User: Which surface of the target, a stress-response A/B barrel domain-containing protein from Pyrenophora, does this antibody Fv cover?

Target: MPKIMRLTLFKLPDQELVKSAIEMYNTLAQDAKKDGKQYIKLSQANAAHEDDRNQGYTLMARCIFESLDDMNYYDKEDEAHLKIKSQFKDKATAPPLVLYTDYHGP

Starting Fv: VH: EVKLVESGGGLVQPGGSLSLSCAASGFTFSNHEDTWVRQPPGKALEWLALIRPGDYDDTTEYSASVKGRFTISRDNSQSILYLQMNALRAEDSATYYCTRSSSGDDKSTYWGQGTTLTVSS VL: DIQMTQSPASLSVSVGETVTITCRATKNVYDLLAWYQQKQGRSPQLLVYAASWLADGVPSRFSGSGSGTQFSLRINSLQSEDFGNYYCQHLRGSSYTFGGGTKLEIK

Predicted starting complex, target first:
């Protein structure tokens, strides 16, 4: 069964919040637990470069999971991720854009 | 266009059994979480059960009011959700709704039209 | 299980007024909270997901706010089609409990 790669794009216009979100995503793979064990294979976020095609998105988070079940846990049950979500919702100007695909890399 | 259609409601006697069905069509997402919710006449909504995406045996949950009597199940190939109801009581009389939402980031929730169960002598 | 206390149980208000409905959870539910509208004789419809995002087609006079244990639904400039019942529901963990509902009636 393939791993899952997930991209989450945020419309966070405040650059200080973008920096804060990057810090939280970069530690998320260490902090997030499922059955007491780390389960996120990669968690990384970066600020978007300025470009007219950005459509207002300022931050991209990338996560890799072993399975769709792990990504679903991440969305509904992982308290480390839920804290990140709740901290930024009043500051984002739209719901995040989420894409996820099969991942066949290392 | 997305649609959920419940069926199978009717009149049963106390202690009886009934199976509800919910046919889903038009959904563009396959990673979905489904629930059953009921509403007795003139009363509040009550969540009964959920079934999470995937084929994991432990992916169902039940409210205390129905655990052990009701069973949620799903046939993903036919896009049908089921609720098997056993040992029915008068307090189970209600309109029953199925719901579907993406398990992902937008949590959109769709409701069916409802099917009515009456439990009486 | 997490219990939801919704208030008020009913409101009688006039068209054009602003109303606020609240929900309190007994445990932190983060932003995993939805609001529904149910008109007489119809099934519920989603108004707000993730505590604050409007569902498609919901007018901007509706807004949701809150996180953790305290949540509000506000309806600005109430319209005649807004009368009916409103419910919150948390979506954290192994049960998805509803609030007791709020009946919104025309004065």
């Amino acid at each position: 069964m393939p791993k899952i790669m997930r991209l989450t794009l945020f419309k966070l216009p405040d650059q200080e919040l973008v920096k804060s979100a990057i810090e939280m995503y970069n530690t998320l793979a260490q902090d997030a637990k499922k059955d007491g064990k780390q389960y996120i294979k990669l968690s990384q976020a970066n600020a978007a470069h300025e470009d007219d095609r950005n459509q207002g998105y300022t931050l991209m988070a990338r996560c890799i999971f072993e399975s769709l079940d792990d990504m679903n846990y991440y969305d509904k049950e992982d308290e480390a991720h839920l804290k990140i979500k709740s901290q930024f919702k009043d500051k984002a100007t739209a719901p995040p854009l989420v894409l996820y695909t099969d991942y066949h890399g290392p | 266009e997305v649609k959920l259609v419940e069926s199978g409601g009717g009149l049963v006697q106390p202690g009886g059994s009934l199976s509800l069905s919910c046919a889903a069509s038009g959904f563009t997402f396959s990673n979905h979480e489904d629930t059953w919710v009921r509403q007795p006449p003139g009363k509040a909504l009550e969540w009964l059960a959920l079934i999470r995406p995937g084929d994991y045996d432990d992916t169902t949950e039940y409210s205390a009011s129905v655990k052990g009597r009701f069973t949620i199940s799903r046939d993903n190939s036919q896009s049908i959700l089921y609720l098997q109801m056993n040992a029915l009581r008068a307090e189970d009389s209600a309109t029953y709704y199925c719901t579907r939402s993406s398990s992902g980031d937008d949590k959109s929730t769709y409701w069916g039209q409802g099917t009515t169960l009456t439990v009486s002598s | 299980d997490i219990q939801m206390t919704q208030s008020p149980a009913s409101l009688s208000v006039s068209v054009g007024e602003t109303v606020t409905i609240t929900c309190r959870a007994t445990k932190n539910v983060y932003d995993l909270l939805a609001w529904y509208q149910q008109k007489q004789g119809r099934s519920p419809q989603l108004l707000v997901y993730a505590a604050s995002w409007l569902a498609d087609g919901v007018p901007s006079r509706f807004s949701g706010s809150g996180s953790g244990t305290q949540f509000s639904l506000r309806i600005n400039s109430l319209q005649s089609e807004d009368f009916g019942n409103y419910y919150c529901q948390h979506l954290r963990g192994s049960s998805y409990t509803f609030g007791g509902g709020t009946k919104l009636e025309i004065k």

Reply: It covers a mostly helical, heavily charged stretch from Leu68 to Lys89, and the following loop from Ala92 to Pro95. Antibody residues are labelled heavy or light and numbered sequentially along each chain; unlabelled residues are the target's. All structures and binding effects here are computed predictions, and none is measured.

User: The first candidate combines heavy Ser103 to Thr, heavy Asp105 to Leu and light Tyr30 to Asp. What happens?

Reply: Heavy Ser103 hydrogen-bonds to Asn72, heavy Asp105 has no stable partner, and light Tyr30 lies against Glu79, Leu82 and Lys83. The candidate is a far poorer predicted binder. Heavy Thr103 touches Asn72 and heavy Leu105 reaches Val98, but light Asp30 keeps only Leu82. Trading a ring for a negative charge near Glu79 may hurt, though the mutations cannot be separated.

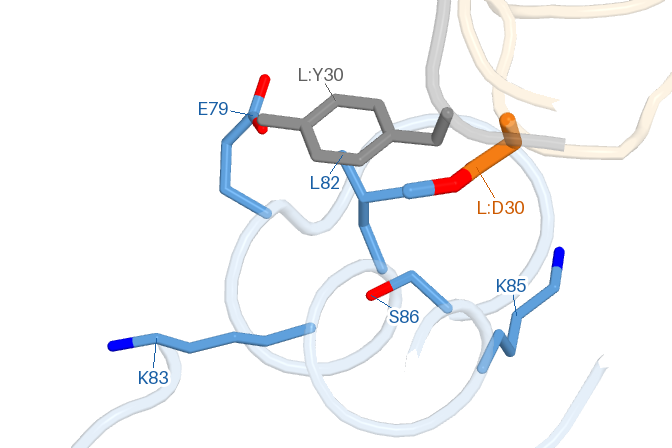
Light Tyr30 to Asp, with the old side chain gray, the new one orange and target residues, including Glu79, Leu82 and Lys83, blue. The close-ups each come from a single predicted structure, whose polar contacts are dashed; only those that persist from model to model count as bonds in the text.

User: What about heavy Ser103 to Thr with light Leu32 to Val and light Trp53 to Tyr?

Reply: Besides the serine's bond to Asn72, this involves light Leu32, which rests on Lys76 and Leu82, and light Trp53, which covers Ala92 through Pro95. The combination greatly underperforms in silico. No reliable binding geometry emerges, so contacts cannot show which mutation is responsible.

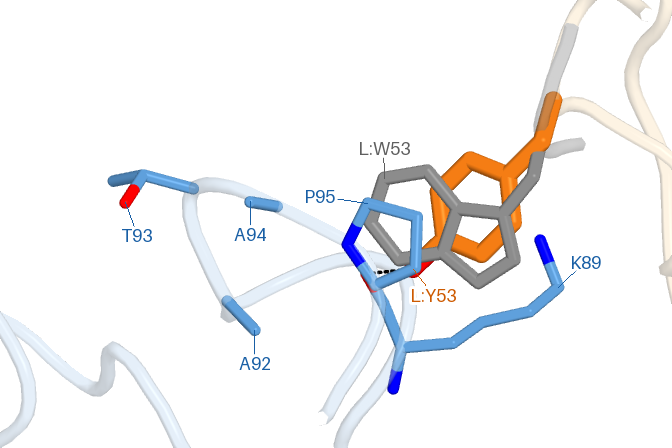
Light Trp53 to Tyr beside target Lys89 and Ala92 through Pro95.

User: And light Tyr30 to Ile alone?

Reply: The tyrosine spans Glu79, Leu82 and Lys83. With isoleucine, the Fv is predicted to bind far more weakly, and its placement becomes uncertain. A short, branched side chain probably cannot cover this helix as a flat ring does.

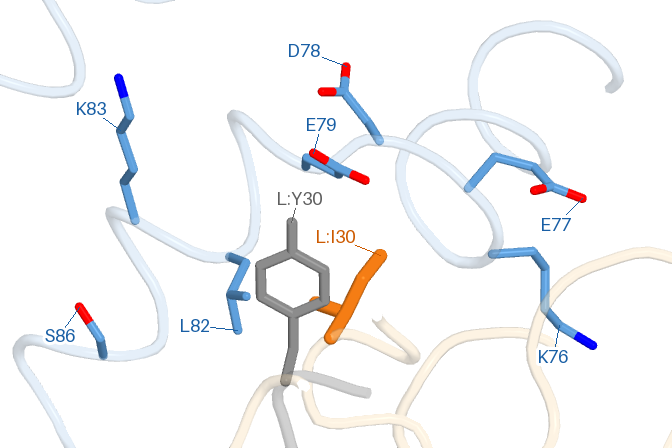
Light Tyr30 to Ile near target Glu79, Leu82 and Lys83.

User: How does light Trp53 to Ile fare?

Reply: The tryptophan lies along Ala92, Thr93, Ala94 and Pro95. This candidate is much less likely to bind, by the model, and has no dependable docked arrangement. The loop seems to need a broad surface, beyond simple hydrophobicity.

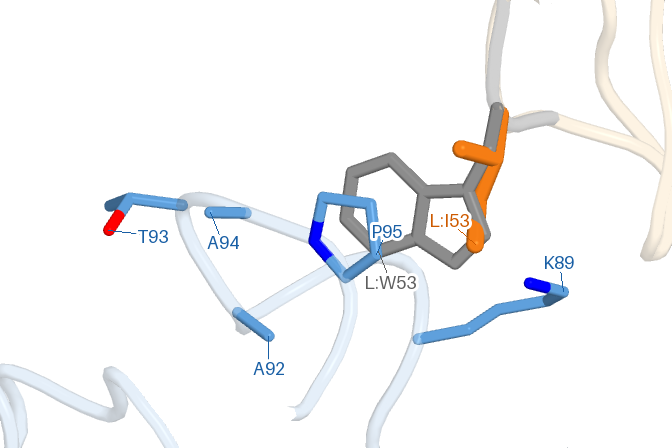
Light Trp53 to Ile, laid onto the earlier design's pose, by target Ala92 through Pro95.

User: What does light Ser52 to Lys do?

Reply: The serine only grazes Lys89. The mutation is predicted to be harmless but no real help, so it is not kept. The lysine rests against Lys89 and hydrogen-bonds to the backbones of Lys89, Asp90 and Ala92, while light Asp31 loses its salt bridge to Lys89. Gains and losses may cancel.

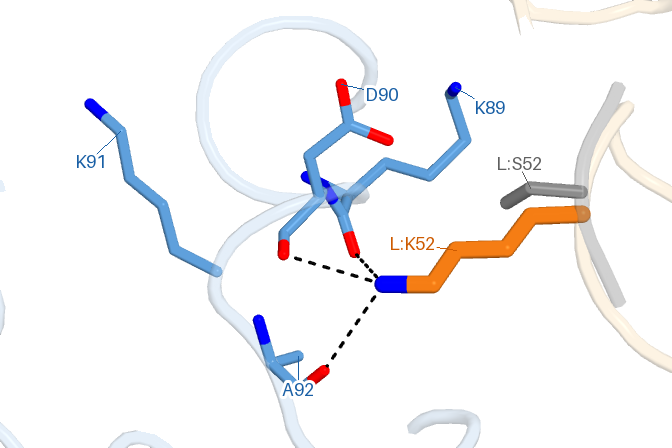
Light Ser52 to Lys alongside target Lys89 through Ala92.

User: And heavy Asp105 to Glu?

Reply: The aspartate makes no lasting contact with the target. Lengthening it gives a poorer predicted binder. The glutamate's backbone bonds to Lys76 and heavy Asp106 pairs with Lys85, but heavy Asn31 lets go of Leu68 and Asn72, and light Asp31 loses its bridge to Lys89. The change appears to unsettle contacts well beyond its own loop.

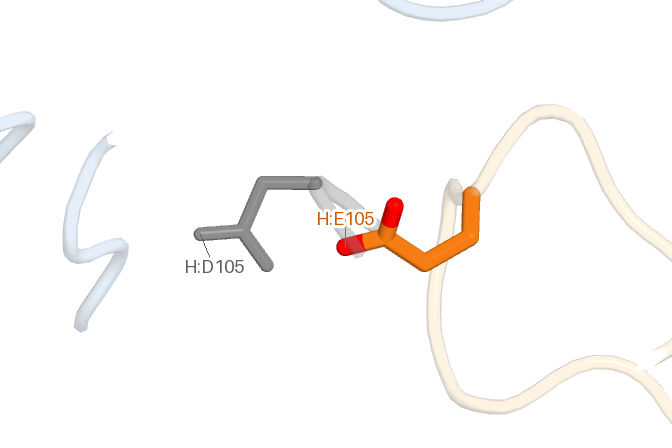
Heavy Asp105 to Glu, with the old binder laid onto the new pose and no target residue near enough to draw.

User: What about light Leu32 to Ile?

Reply: The leucine touches Lys76 and Leu82. Its isomer underperforms in silico, leaving the starting Fv as the running best. Isoleucine touches the same residues, so the contacts do not explain the loss.

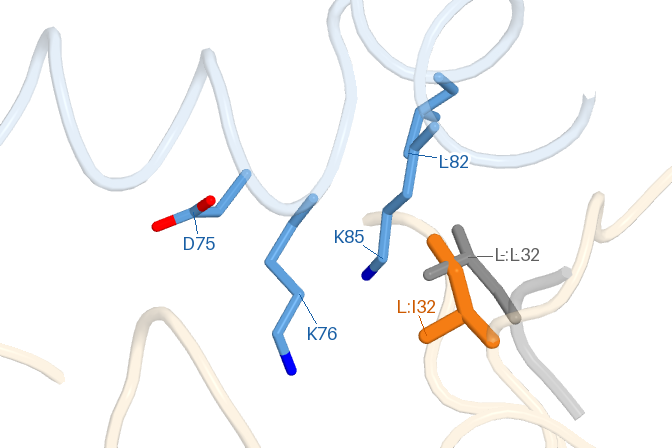
Light Leu32 to Ile among target Asp75, Lys76, Leu82 and Lys85.

User: Suppose light Tyr30 to Phe, light Asp31 to Trp and light Arg92 to Lys come together?

Reply: The tyrosine covers Glu79, Leu82 and Lys83, the aspartate forms salt bridges with Lys85 and Lys89, and the arginine pairs with Glu79. This candidate is predicted to bind more tightly and becomes the running best. Light Phe30 keeps the ring's contacts, light Trp31 spreads over Leu82, Lys85, Ser86 and Lys89, and light Lys92 retains the Glu79 bridge while touching Leu82. Light Gly93 also gains a backbone-to-backbone hydrogen bond with Lys76. Burying leucine and the lysines' hydrocarbon stems may outweigh the lost salt bridges, but no single mutation can take the credit.

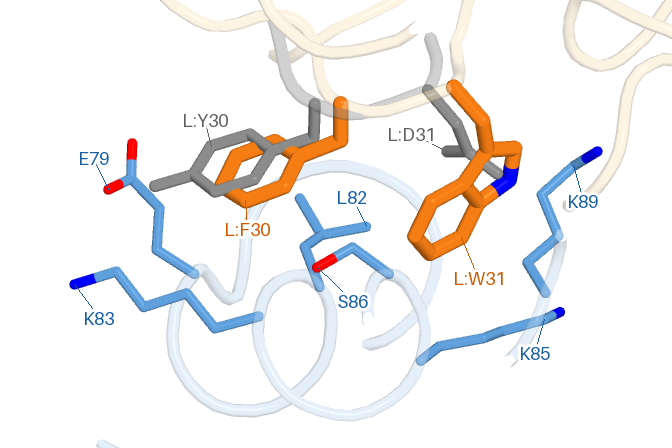
Light Tyr30 to Phe and light Asp31 to Trp against target Glu79, Leu82, Lys83, Lys85, Ser86 and Lys89.

User: On that design, what does light Leu32 to Phe do?

Reply: The leucine now contacts only Leu82. The mutation is predicted to be harmful. The ring adds contact with Lys76, but light Lys92 loses Glu79 and light Gly93 loses its bond to Lys76. The extra bulk probably displaces the neighbouring CDR-L3 loop.

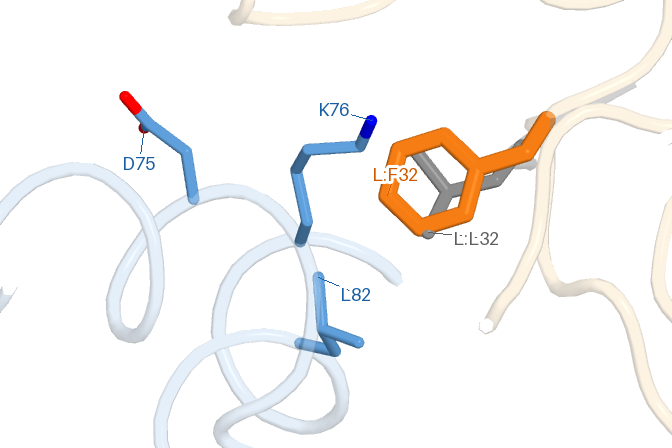
Light Leu32 to Phe near target Asp75, Lys76 and Leu82.

User: How about heavy Pro53 to Asn?

Reply: This CDR-H2 proline sits against Leu68. The candidate outperforms the running best in silico and replaces it. The asparagine's backbone hydrogen-bonds to Asn72, and heavy Asp55 gains a bond to the backbone of Leu68. Proline is rigid and lacks an amide hydrogen, so removing it plausibly frees the loop to make these bonds.

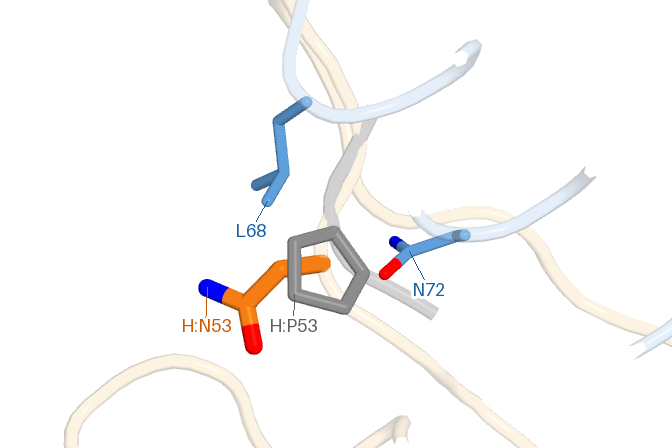
Heavy Pro53 to Asn beside target Leu68 and Asn72.

User: What follows from heavy Ser103 to Pro, light Leu32 to Gln and light Trp53 to Phe?

Reply: The serine now just brushes Asn72, Asp75 and Lys76, the leucine touches Leu82, and the tryptophan covers Ala92 through Pro95. By the model, this candidate is far less likely to bind. The Fv sits differently, with heavy Pro103 on Ser86, light Gln32 bonded to Asp90 and light Phe53 on Pro95 alone. Altering several contact points at once may undo the original fit.

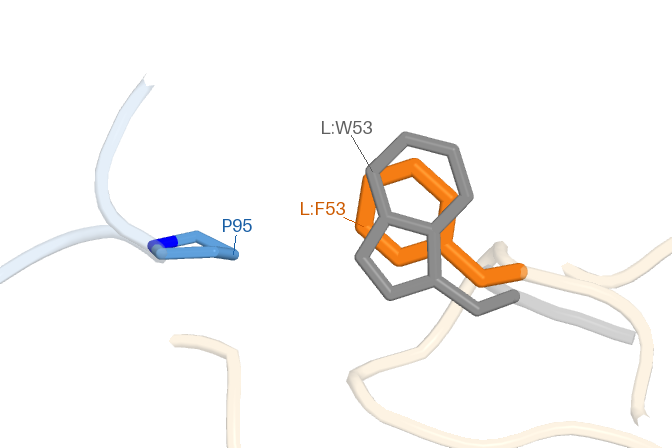
Light Trp53 to Phe by target Pro95, with the old binder laid onto the new pose.

User: And heavy Glu33 to Asp?

Reply: The glutamate, initially paired with Lys76, only skims it in the running best. Predicted binding is essentially unchanged, and glutamate stays. Aspartate skims Lys76 too, while the positive heavy Arg52 ends up near that lysine. So marginal a contact apparently tolerates a shorter acid.

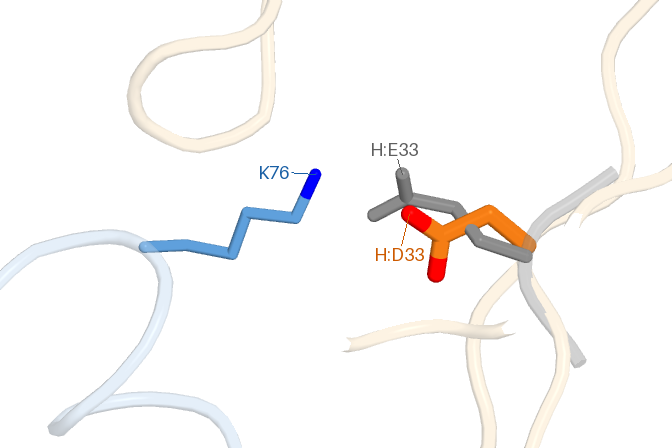
Heavy Glu33 to Asp near target Lys76.

User: What about light Phe30 to Ile?

Reply: The ring lies across Glu79, Leu82 and Lys83. Replacing it yields a much poorer predicted binder. Isoleucine reaches only Leu82, and light Lys92 no longer nestles against Glu79. Together with the earlier isoleucine result, this suggests that the aromatic ring is what counts here.

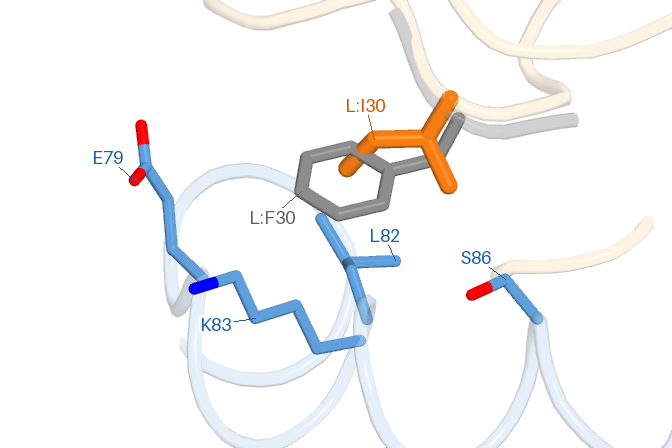
Light Phe30 to Ile against target Glu79, Leu82, Lys83 and Ser86.

User: How do light Trp31 to Pro, light Trp53 to Tyr and light Leu91 to Gln fare together?

Reply: Light Trp31 covers Leu82, Lys85, Ser86 and Lys89, light Trp53 covers the loop beyond, and the backbone of light Leu91 bonds to Lys76. The set is predicted to be very harmful. No trustworthy complex forms in the model. Shrinking both tryptophans is a plausible cause, although the glutamine may contribute.

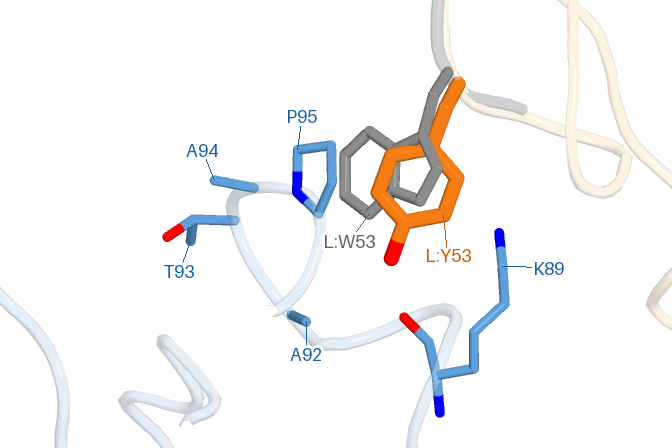
Light Trp53 to Tyr, laid onto the earlier design's pose, near target Lys89 and Ala92 through Pro95.

User: What does heavy Ser103 to Val do?

Reply: This CDR-H3 serine makes only glancing contact with Asn72, Asp75 and Lys76. Valine gives a better predicted binder and is carried forward. It fits against Asn72 and Lys76, while heavy Asp105 loses both an unfavourable approach to Asp75 and a salt bridge with Lys85. A small nonpolar group likely fills the space better. Threonine and proline appear here only alongside other mutations, so their own effects are unknown.

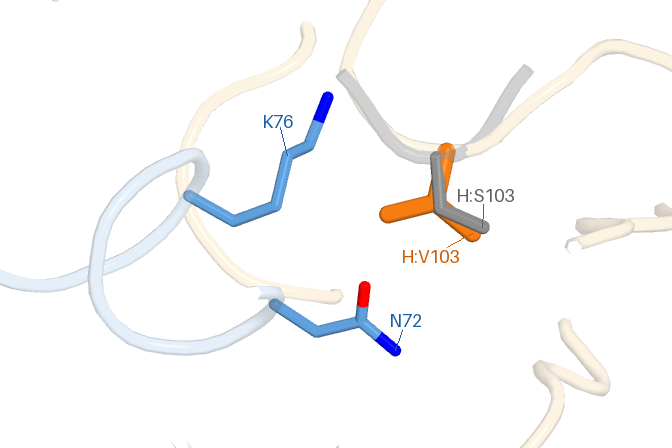
Heavy Ser103 to Val beside target Asn72 and Lys76.

User: And heavy Glu33 to Tyr?

Reply: The glutamate still scarcely reaches Lys76. With tyrosine, the Fv is predicted to bind more weakly. The ring gains no firmer contact, heavy Arg52 and heavy Asn53 lose their hold on Asn72, and light Tyr96 loses its hydrogen bond to Lys76. Since aspartate is tolerated, added bulk or lost charge may be the cause.

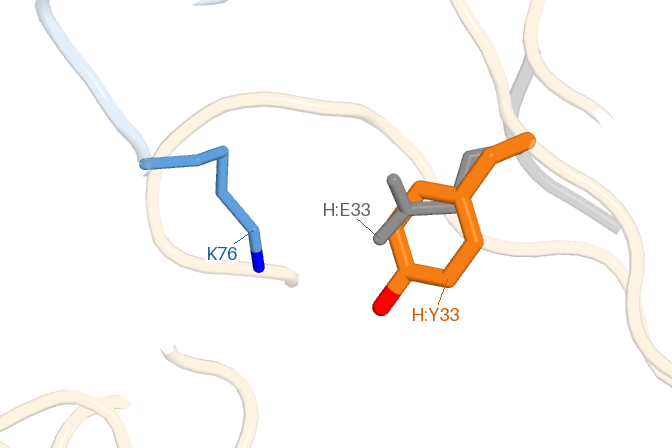
Heavy Glu33 to Tyr next to target Lys76.

User: What about heavy Asp106 to Arg?

Reply: The aspartate forms a salt bridge with Lys76. The charge reversal underperforms in silico and is dropped. Arginine hardly meets the lysine, presumably because attraction has turned to repulsion.

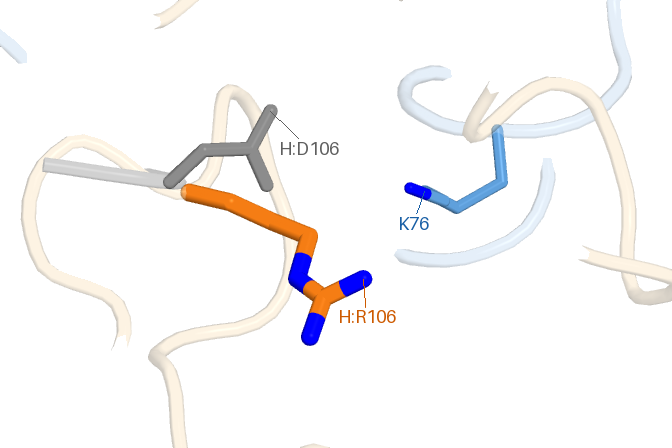
Heavy Asp106 to Arg near target Lys76.

User: Which design is best overall?

Reply: It carries heavy Pro53 to Asn, heavy Ser103 to Val, light Tyr30 to Phe, light Asp31 to Trp and light Arg92 to Lys. It is a far better predicted binder than the starting Fv, with a confidently modelled interface.

Final Fv: VH: EVKLVESGGGLVQPGGSLSLSCAASGFTFSNHEDTWVRQPPGKALEWLALIRNGDYDDTTEYSASVKGRFTISRDNSQSILYLQMNALRAEDSATYYCTRSSVGDDKSTYWGQGTTLTVSS VL: DIQMTQSPASLSVSVGETVTITCRATKNVFWLLAWYQQKQGRSPQLLVYAASWLADGVPSRFSGSGSGTQFSLRINSLQSEDFGNYYCQHLKGSSYTFGGGTKLEIK

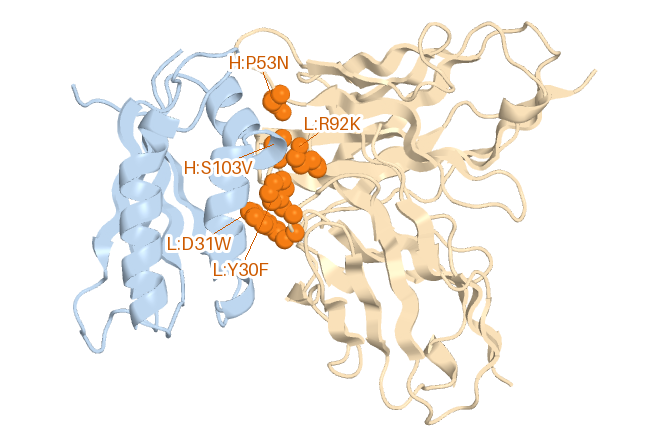
The final complex, with the target pale blue, the binder pale orange and side chains that differ from the start as orange spheres.

User: What does this target want from a binder?

Reply: The predictions favor aromatic cover from the light chain: a ring at light 30 over Glu79, Leu82 and Lys83, and tryptophan at light 53 on Thr93 through Pro95. Tryptophan at light 31, across Leu82 to Lys89, and lysine at light 92, paired with Glu79, are supported only as a package with light Phe30.

They also favor surrounding Lys76 with an acid at heavy 106 and hydrogen bonds from light Tyr96 and the backbones of light Leu91 and light Gly93. A small hydrophobic side chain at heavy 103 suits Asn72 and Lys76, while heavy Asn31 and the backbone of heavy Asn53 hold Asn72.

By the model, the things to avoid are isoleucine in place of the rings at light 30 and light 53, isoleucine or phenylalanine in place of light Leu32, tyrosine in place of the acid at heavy 33, and a positive charge at heavy 106. Extra contacts alone do not promise tighter predicted binding, especially when they cost existing ones.